# Nanobody variants against a bacterial Rieske domain-containing protein

The target was a bacterial Rieske domain-containing protein.

Target sequence: MGTSIKTVDLGPESTFTKFPSEVTLGNWLYFLVKGKKGFSLLSAVCPHAGGEVVDWGTTFLCPDHGWRFENEEGICVNGPNSRMDAFPVTLTGGHFFAEIPAMYAS

Starting nanobody: QLQLVESGGGLVQAGGSLRLSCTASGSTYIMGWFRQGPGKEREFVAVIFIESGKTYYVDSVKGRFTISRDNAKNTLYLQMNSLKSEDTAVYYCAAKPYRSSRGVYWGKGTRVTVSS

Co-folded model of the target and the binder:
Amino acid sequence: MGTSIKTVDLGPESTFTKFPSEVTLGNWLYFLVKGKKGFSLLSAVCPHAGGEVVDWGTTFLCPDHGWRFENEEGICVNGPNSRMDAFPVTLTGGHFFAEIPAMYAS
Amino acid sequence: QLQLVESGGGLVQAGGSLRLSCTASGSTYIMGWFRQGPGKEREFVAVIFIESGKTYYVDSVKGRFTISRDNAKNTLYLQMNSLKSEDTAVYYCAAKPYRSSRGVYWGKGTRVTVSS
């Protein structure tokens, strides 16, 4: 990364009643996901062509070329070796905190 | 609440054709089909983005299945040709009414059985 990393308070754990859950930071959409290794914040920007990924039941789905990404780590399941950008999330003091580049935090 | 009502399932011989229909009670942003075969998880089959008209399919049905929509009837179709025994499943209509809507609305499903 070419920019500083910020820790962003996503809010109380109690406000997230299901996963995946949508999170908007500034003008950017993310998905808070629960995987086997813990929580992550996935960027909704498709790594192929920059389309906005949507939650489509069993996977995330990019409208531009139909790439699908699984709901735990954002790994592409029907295309080349690719994944949604992922940022670490920790649960501290009853709140979720994400570690993301500063440009994505505003 | 968006409601989805499927029809058109049935028993058909391998190599045959069947058309599924799904009528939506309100506006939709995305509509599509999923299926669940015996002992398997529900899997993606096809999707249409209503505004752009773009369609996508799981590889195993490309060239055999066609998703389409009649805007006047607010009805989604799945034309299934060259049916194979592995297409046997309960087929579910699915929709999102808005880009930002939470989750996916599901129909109750319609059973398709392909005999050899």

All structures and binding effects here were computed and would need confirming by experiment.

## 1. Tyr98Ser + Arg102Pro

Tyr98Ser + Arg102Pro left computed binding about the same, and the starting nanobody remained the incumbent. Neither tyrosine nor serine at binder position 98 made a steady contact, and Pro102, like the arginine, only grazed target Lys18.

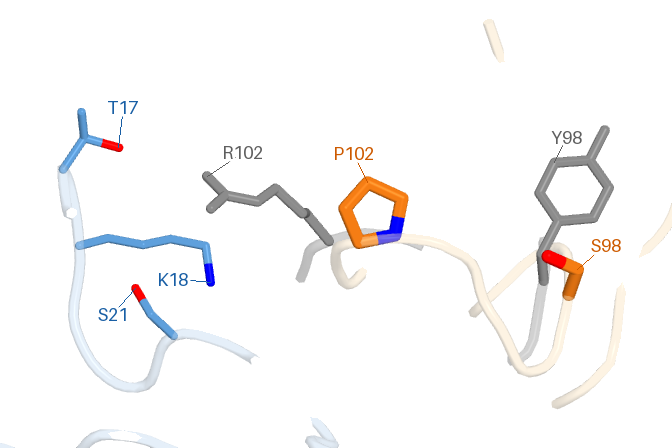
Tyr98Ser + Arg102Pro, with old side chains in gray, new ones in orange and target Thr17, Lys18 and Ser21 in blue. Dashes in these pictures mark polar contacts in a single prediction; some don't hold up in repeat predictions, and the text doesn't count them.

## 2. Ile30Gly

Ile30Gly gave a better predicted binder, which became the incumbent. The isoleucine had packed against target Val54 and Trp56, whereas glycine only brushed Trp56. The binder's aromatic contacts also shifted: Phe49 gained target Trp56, Phe44 traded Trp56 for Leu61, and Phe34 moved from Thr58 to Thr59. Removing the branched side chain may have let this face settle more comfortably.

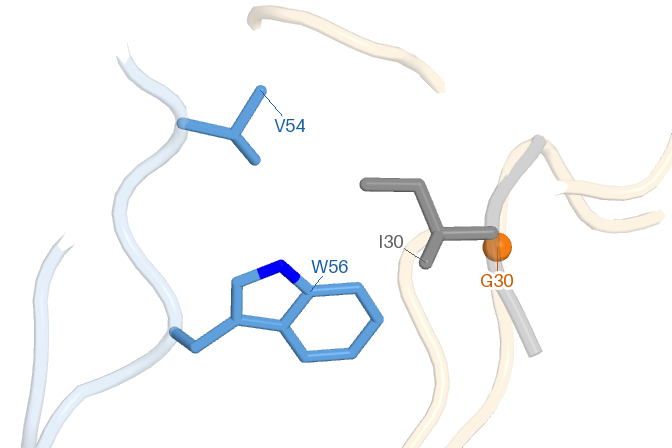
Ile30Gly beside target Val54 and Trp56.

## 3. Lys54Asn + Gly103Pro

Predicted affinity fell with Lys54Asn + Gly103Pro. Binder Lys54 had hydrogen-bonded to the backbone of target Asp64; the shorter asparagine bonded to that of Pro63 instead, and binder Tyr56 lost target Leu61. Position 103 made no steady contact either way, although proline could have constrained its loop.

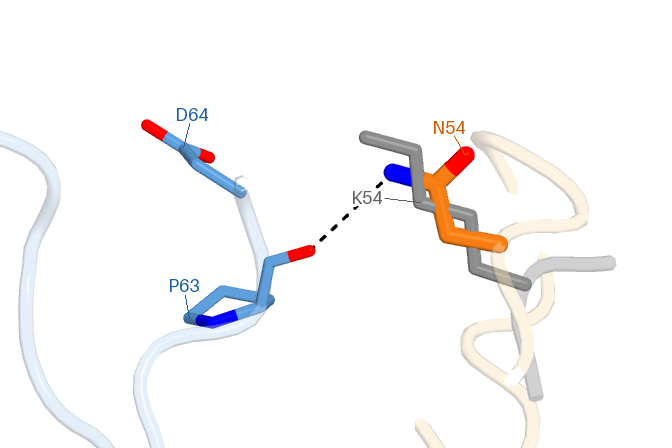
Lys54Asn with target Pro63 and Asp64.

## 4. Gly30Leu + Val104Met

Gly30Leu + Val104Met was predicted to bind far worse. In the incumbent, Gly30 skimmed target Trp56 and Val104 rested against it. The variant could not be placed reliably, so crowding of the tryptophan by either larger side chain was only a plausible explanation.

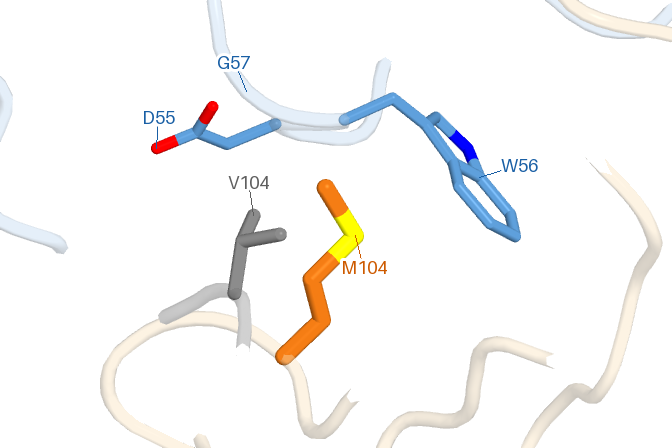
Val104Met near target Asp55, Trp56 and Gly57.

## 5. Phe49Asn

With Phe49Asn, computed binding went down sharply. The binder's phenyl ring had lain against target Trp56, Leu61 and Pro63, and no dependable complex emerged without it. A small polar amide was probably a poor cover for this hydrophobic patch.

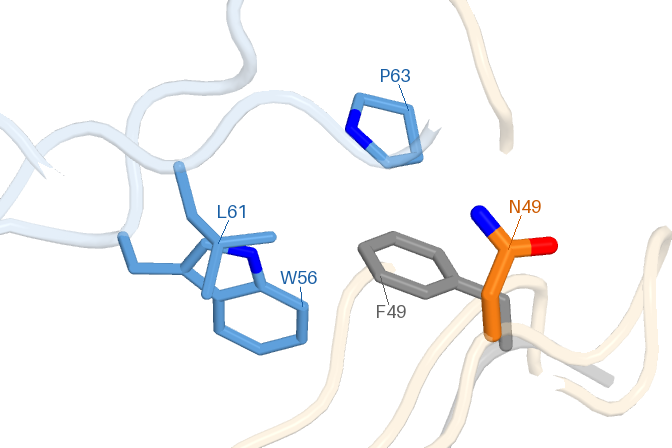
Phe49Asn overlaid on the incumbent's pose, with target Trp56, Leu61 and Pro63.

## 6. Gly30Tyr + Ser101Lys

Gly30Tyr + Ser101Lys made a much poorer predicted binder. Binder Gly30 and Ser101 had only marginal contact with target Trp56 and Glu22, respectively, and the variant's placement was uncertain. A shortage of room at position 30 would fit variant 2, but the lysine's effect was not isolated.

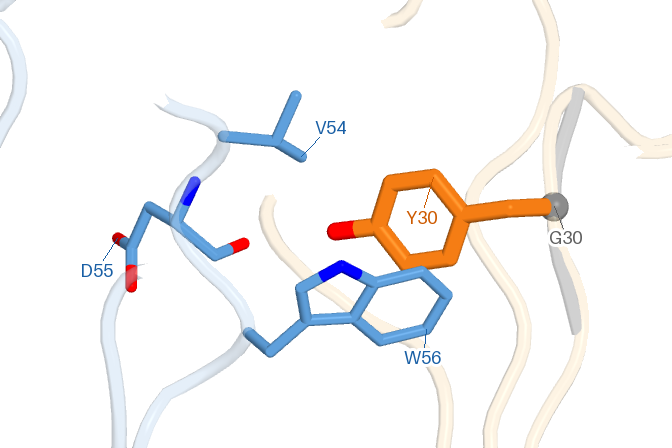
Gly30Tyr laid onto the incumbent's pose, beside target Val54, Asp55 and Trp56.

## 7. Lys96Phe

Predicted affinity fell steeply with Lys96Phe. The binder's lysine had packed along target Val54 and Trp56 and hydrogen-bonded to the backbone of Asp55. The variant had no convincing binding mode, perhaps because a rigid phenyl ring can neither follow the same path nor donate a hydrogen bond.

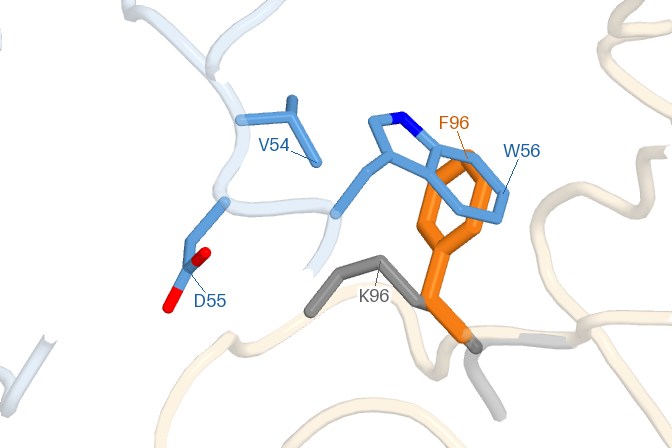
Lys96Phe superimposed on the incumbent's pose, with target Val54, Asp55 and Trp56.

## 8. Gly32Trp

The Gly32Trp variant was predicted to bind much worse. Binder Gly32 had lightly touched target Trp56, and the replacement left the complex poorly defined. The added indole probably claimed space that the target's own tryptophan needed.

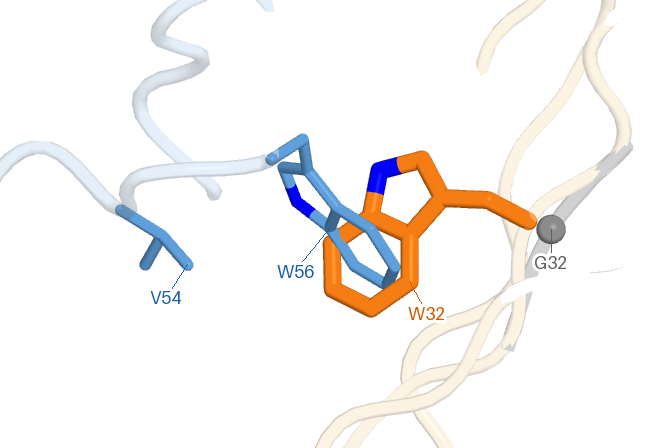
Gly32Trp overlaid on the incumbent's pose, next to target Val54 and Trp56.

## 9. Val47Leu

Val47Leu sent computed binding far down. Binder Val47 had sat against target Trp56 and Leu61, and the leucine variant found no trustworthy orientation. Since leucine is also hydrophobic and only one carbon larger, the result suggested a tight requirement for shape.

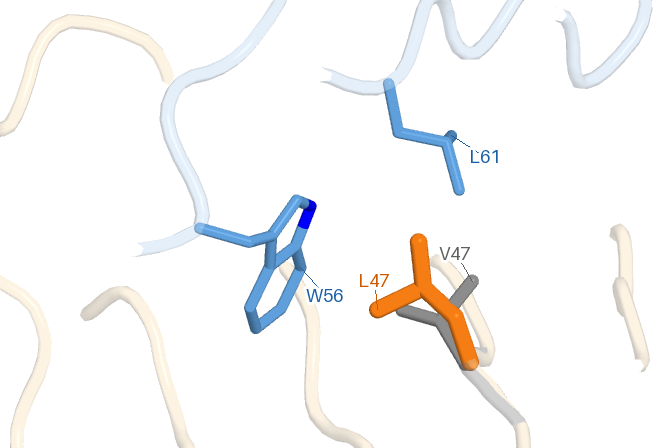
Val47Leu laid onto the incumbent's pose, with target Trp56 and Leu61.

## 10. Tyr56Phe + Ser100Arg

Predicted affinity rose with Tyr56Phe + Ser100Arg, and both joined Ile30Gly in the incumbent. Binder Phe56 kept the tyrosine's packing against target Leu61, Pro63, His65 and Gly66, while giving up hydrogen bonds to the backbone of Pro63 and Asp64.

Binder Ser100 had scarcely reached target Glu22, but the long, positive arginine lay against Leu29 and formed a salt bridge with Glu52. Binder Lys96 also gained packing against target Asp55. The arginine's contacts offered a likely explanation, although neither replacement was tested alone.

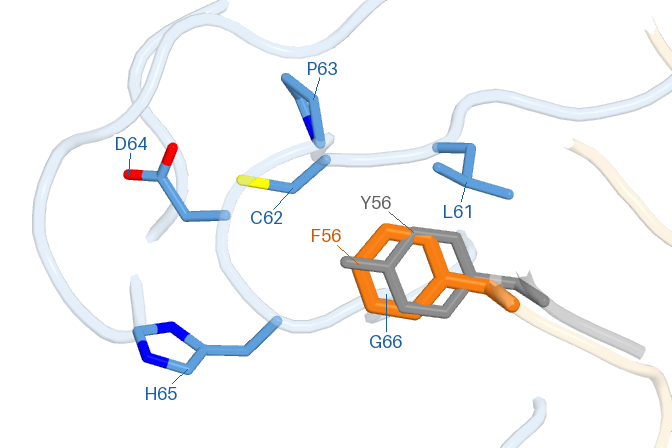
Tyr56Phe against the target stretch from Leu61 to Gly66.

## 11. Met31Leu + Lys96Ser

Met31Leu + Lys96Ser was a poorer predicted binder than the new incumbent. Either residue at binder position 31 just grazed target Trp56. Ser96 still met Trp56 but lost the lysine's contacts with Val54 and Asp55, including the backbone hydrogen bond. That shorter reach may have outweighed a new contact between binder Phe56 and target Asp64.

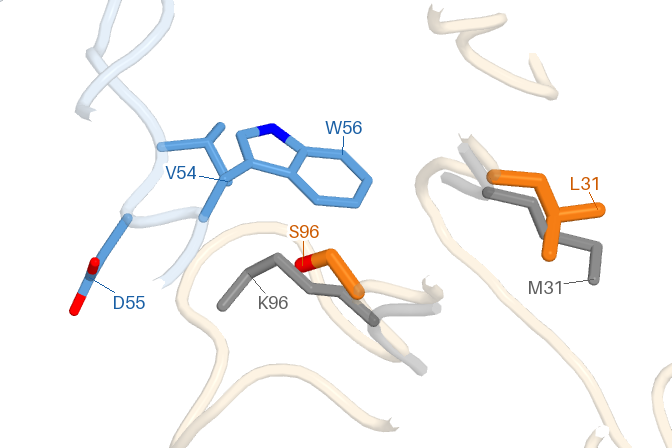
Met31Leu + Lys96Ser around target Val54, Asp55 and Trp56.

## 12. Val47Met + Arg99Leu

Computed binding went down a long way with Val47Met + Arg99Leu. Binder Met47 kept target Trp56 but lost Leu61. Binder Leu99 leaned on target Val54, whereas the arginine had hydrogen-bonded to the backbone of Glu52. In addition, binder Tyr29 left target Val54, and binder Phe34 and Ala94 left Trp56, suggesting a wider disturbance from one or both replacements.

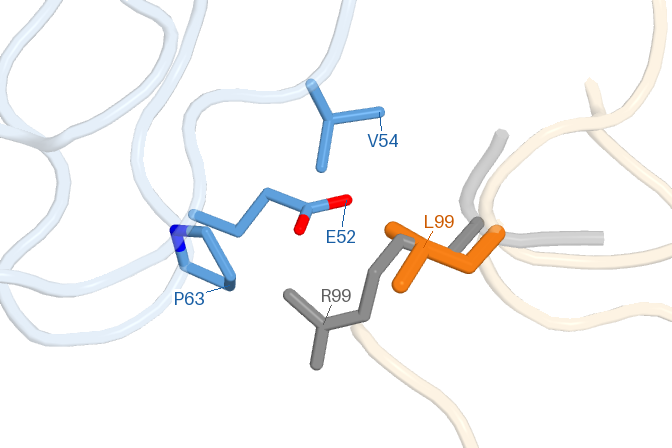
Arg99Leu with target Glu52, Val54 and Pro63.

## 13. Phe56Val + Ala94Leu

Phe56Val + Ala94Leu was predicted to bind far worse. Binder Val56 reached only target Gly66, giving up Leu61, Pro63 and His65, while Leu94 still touched target Trp56. Binder Tyr29 and Phe34 lost target Val54 and Thr59, respectively, and binder Phe44 swapped Leu61 for Trp56. Both the missing ring and the added bulk could have contributed.

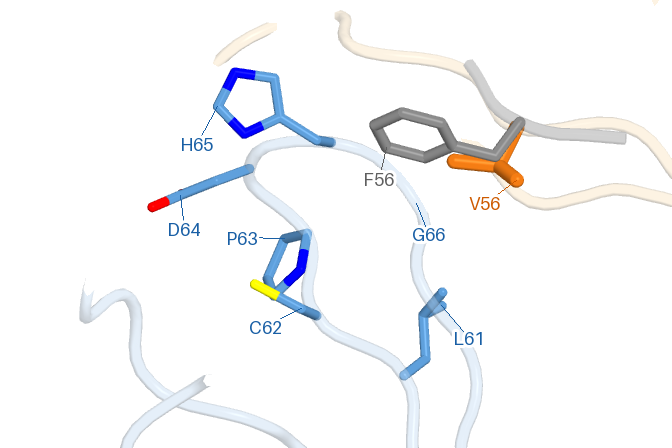
Phe56Val beside target residues Leu61 through Gly66.

## 14. Ala94Val + Lys96Phe

Ala94Val + Lys96Phe brought a large fall in predicted affinity. Both original binder residues had packed against target Trp56, with the lysine also engaging Val54 and Asp55. No reliable arrangement emerged, as with Lys96Phe alone, so the variant revealed little about valine at position 94.

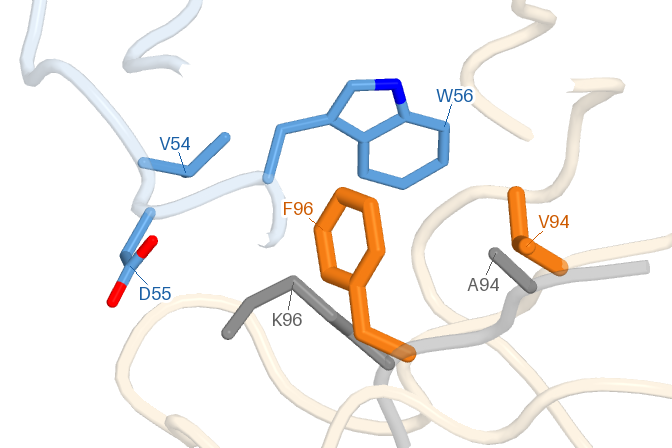
Ala94Val + Lys96Phe near target Val54, Asp55 and Trp56.

## 15. Tyr29Leu + Arg100Gln

Tyr29Leu + Arg100Gln produced a far poorer predicted binder. Binder position 29 stayed against target Val54. Gln100 also touched Val54 and hydrogen-bonded to target Glu52 and the backbone of Asp55, but the salt bridge and the packing against target Leu29 were gone. Binder Ser101 gained a backbone hydrogen bond to target Glu22, while Lys96 lost its packing against Asp55. Neutral hydrogen bonds may have been a weak substitute for the charge pair, though the lost tyrosine ring could also have mattered.

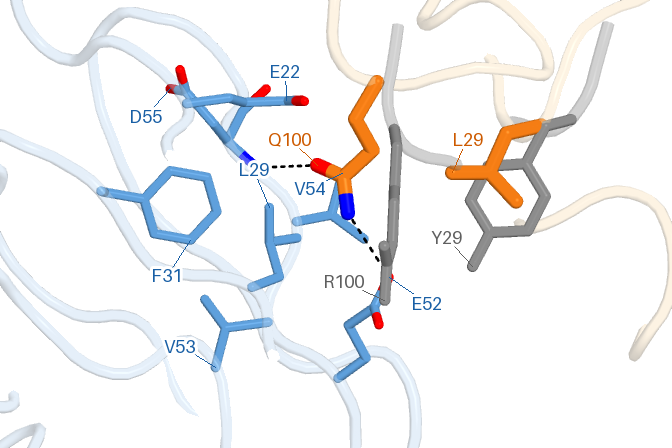
Tyr29Leu + Arg100Gln among target Glu22, Leu29, Glu52, Val54 and Asp55.

## 16. Tyr29Ile + Arg100Leu

With Tyr29Ile + Arg100Leu, computed binding went down heavily. Binder Ile29 lost the tyrosine's hold on target Val54, which binder Phe49 now contacted. Leu100 preserved packing against target Leu29 but could not pair with Glu52. This again pointed to the charge at binder position 100, the ring at 29, or both.

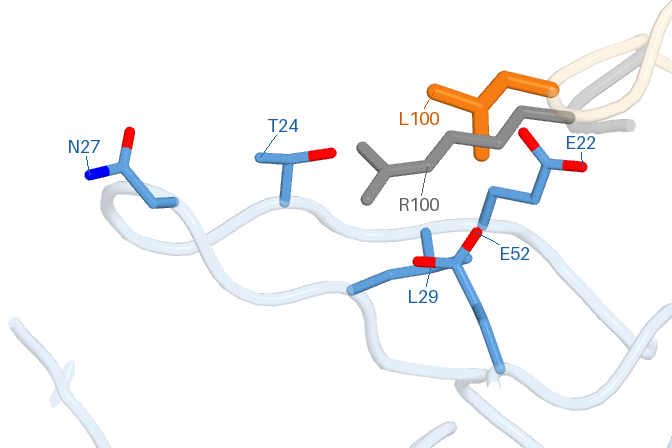
Arg100Leu with target Glu22, Leu29 and Glu52.

## 17. Tyr29Phe + Phe56Leu

The Tyr29Phe + Phe56Leu variant was predicted to bind much worse. Binder Phe29 retained target Val54. Leu56 kept target Leu61 and Gly66 but lost Pro63 and His65, and binder Phe49 came off Leu61. A flat ring probably suited the target's proline and histidine better, although a role for the Tyr29 hydroxyl was not excluded.

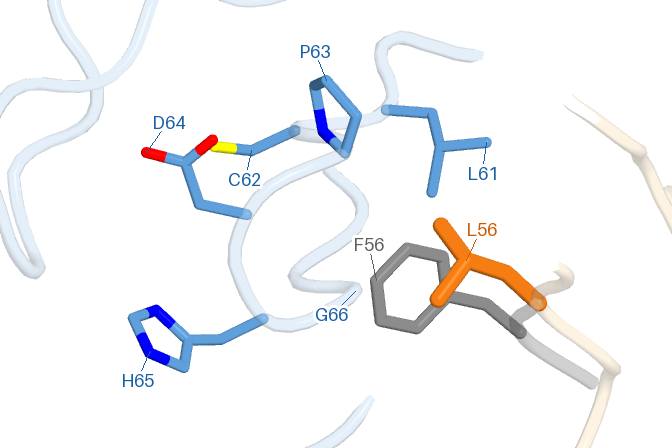
Phe56Leu alongside target residues Leu61 through Gly66.

## 18. Gly30Ile + Lys96Trp

Predicted affinity fell greatly with Gly30Ile + Lys96Trp, and the variant could not be positioned with confidence. Isoleucine restored the less favorable bulk beside target Trp56, while tryptophan replaced the lysine that had engaged Val54, Asp55 and Trp56. Variants 2 and 7 suggested that both carried a cost.

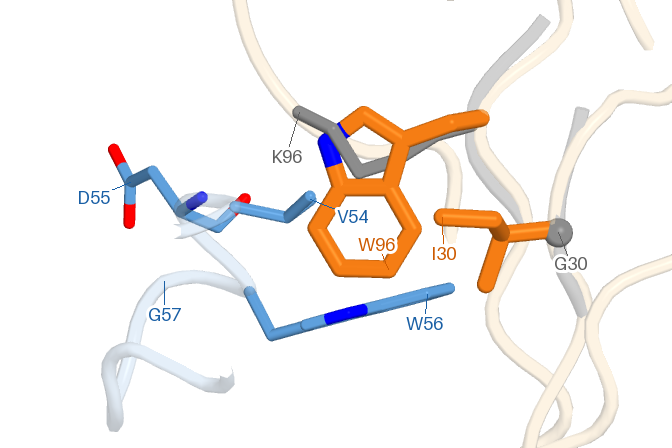
Gly30Ile + Lys96Trp overlaid on the incumbent's pose, with target Val54 through Gly57.

## The final design and what the target wants

The best design was variant 10, carrying Ile30Gly + Tyr56Phe + Ser100Arg. It was predicted to bind far better than the start, with moderate confidence in its modelled interface.

Final sequence: QLQLVESGGGLVQAGGSLRLSCTASGSTYGMGWFRQGPGKEREFVAVIFIESGKTFYVDSVKGRFTISRDNAKNTLYLQMNSLKSEDTAVYYCAAKPYRRSRGVYWGKGTRVTVSS

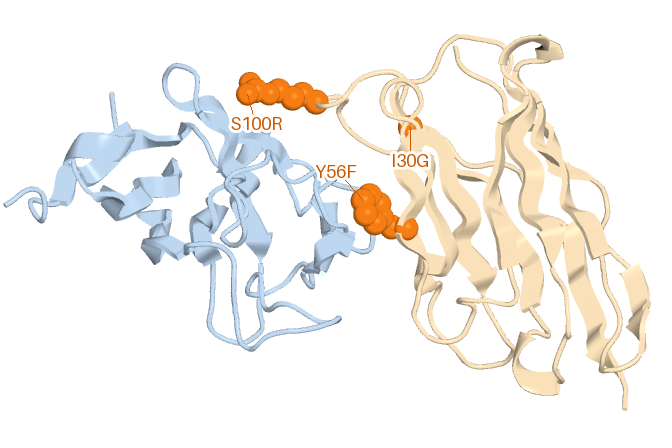
The final complex, with the target in pale blue, the binder in pale orange and the side chains that differ from the start as orange spheres.

The predictions favored a close-fitting, largely hydrophobic surround for target Trp56 and Leu61, built from binder Phe34, Phe44, Val47, Phe49, Ala94 and Val104. Single replacements supported valine at 47, an aromatic ring at 49, glycine at 30 and 32, and a flexible lysine at 96 that reached the backbone of target Asp55.

Paired replacements, less decisively, favored a ring at binder position 56 against target Pro63 and His65, and arginine at 100 spanning target Leu29 and Glu52. They also supported keeping binder Tyr29 against target Val54, and binder Lys54 and Arg99 for their hydrogen bonds to the target backbone.

The predictions argued against adding bulk around target Trp56, trading the binder's contacting rings for smaller side chains, or removing its long basic residues from the interface.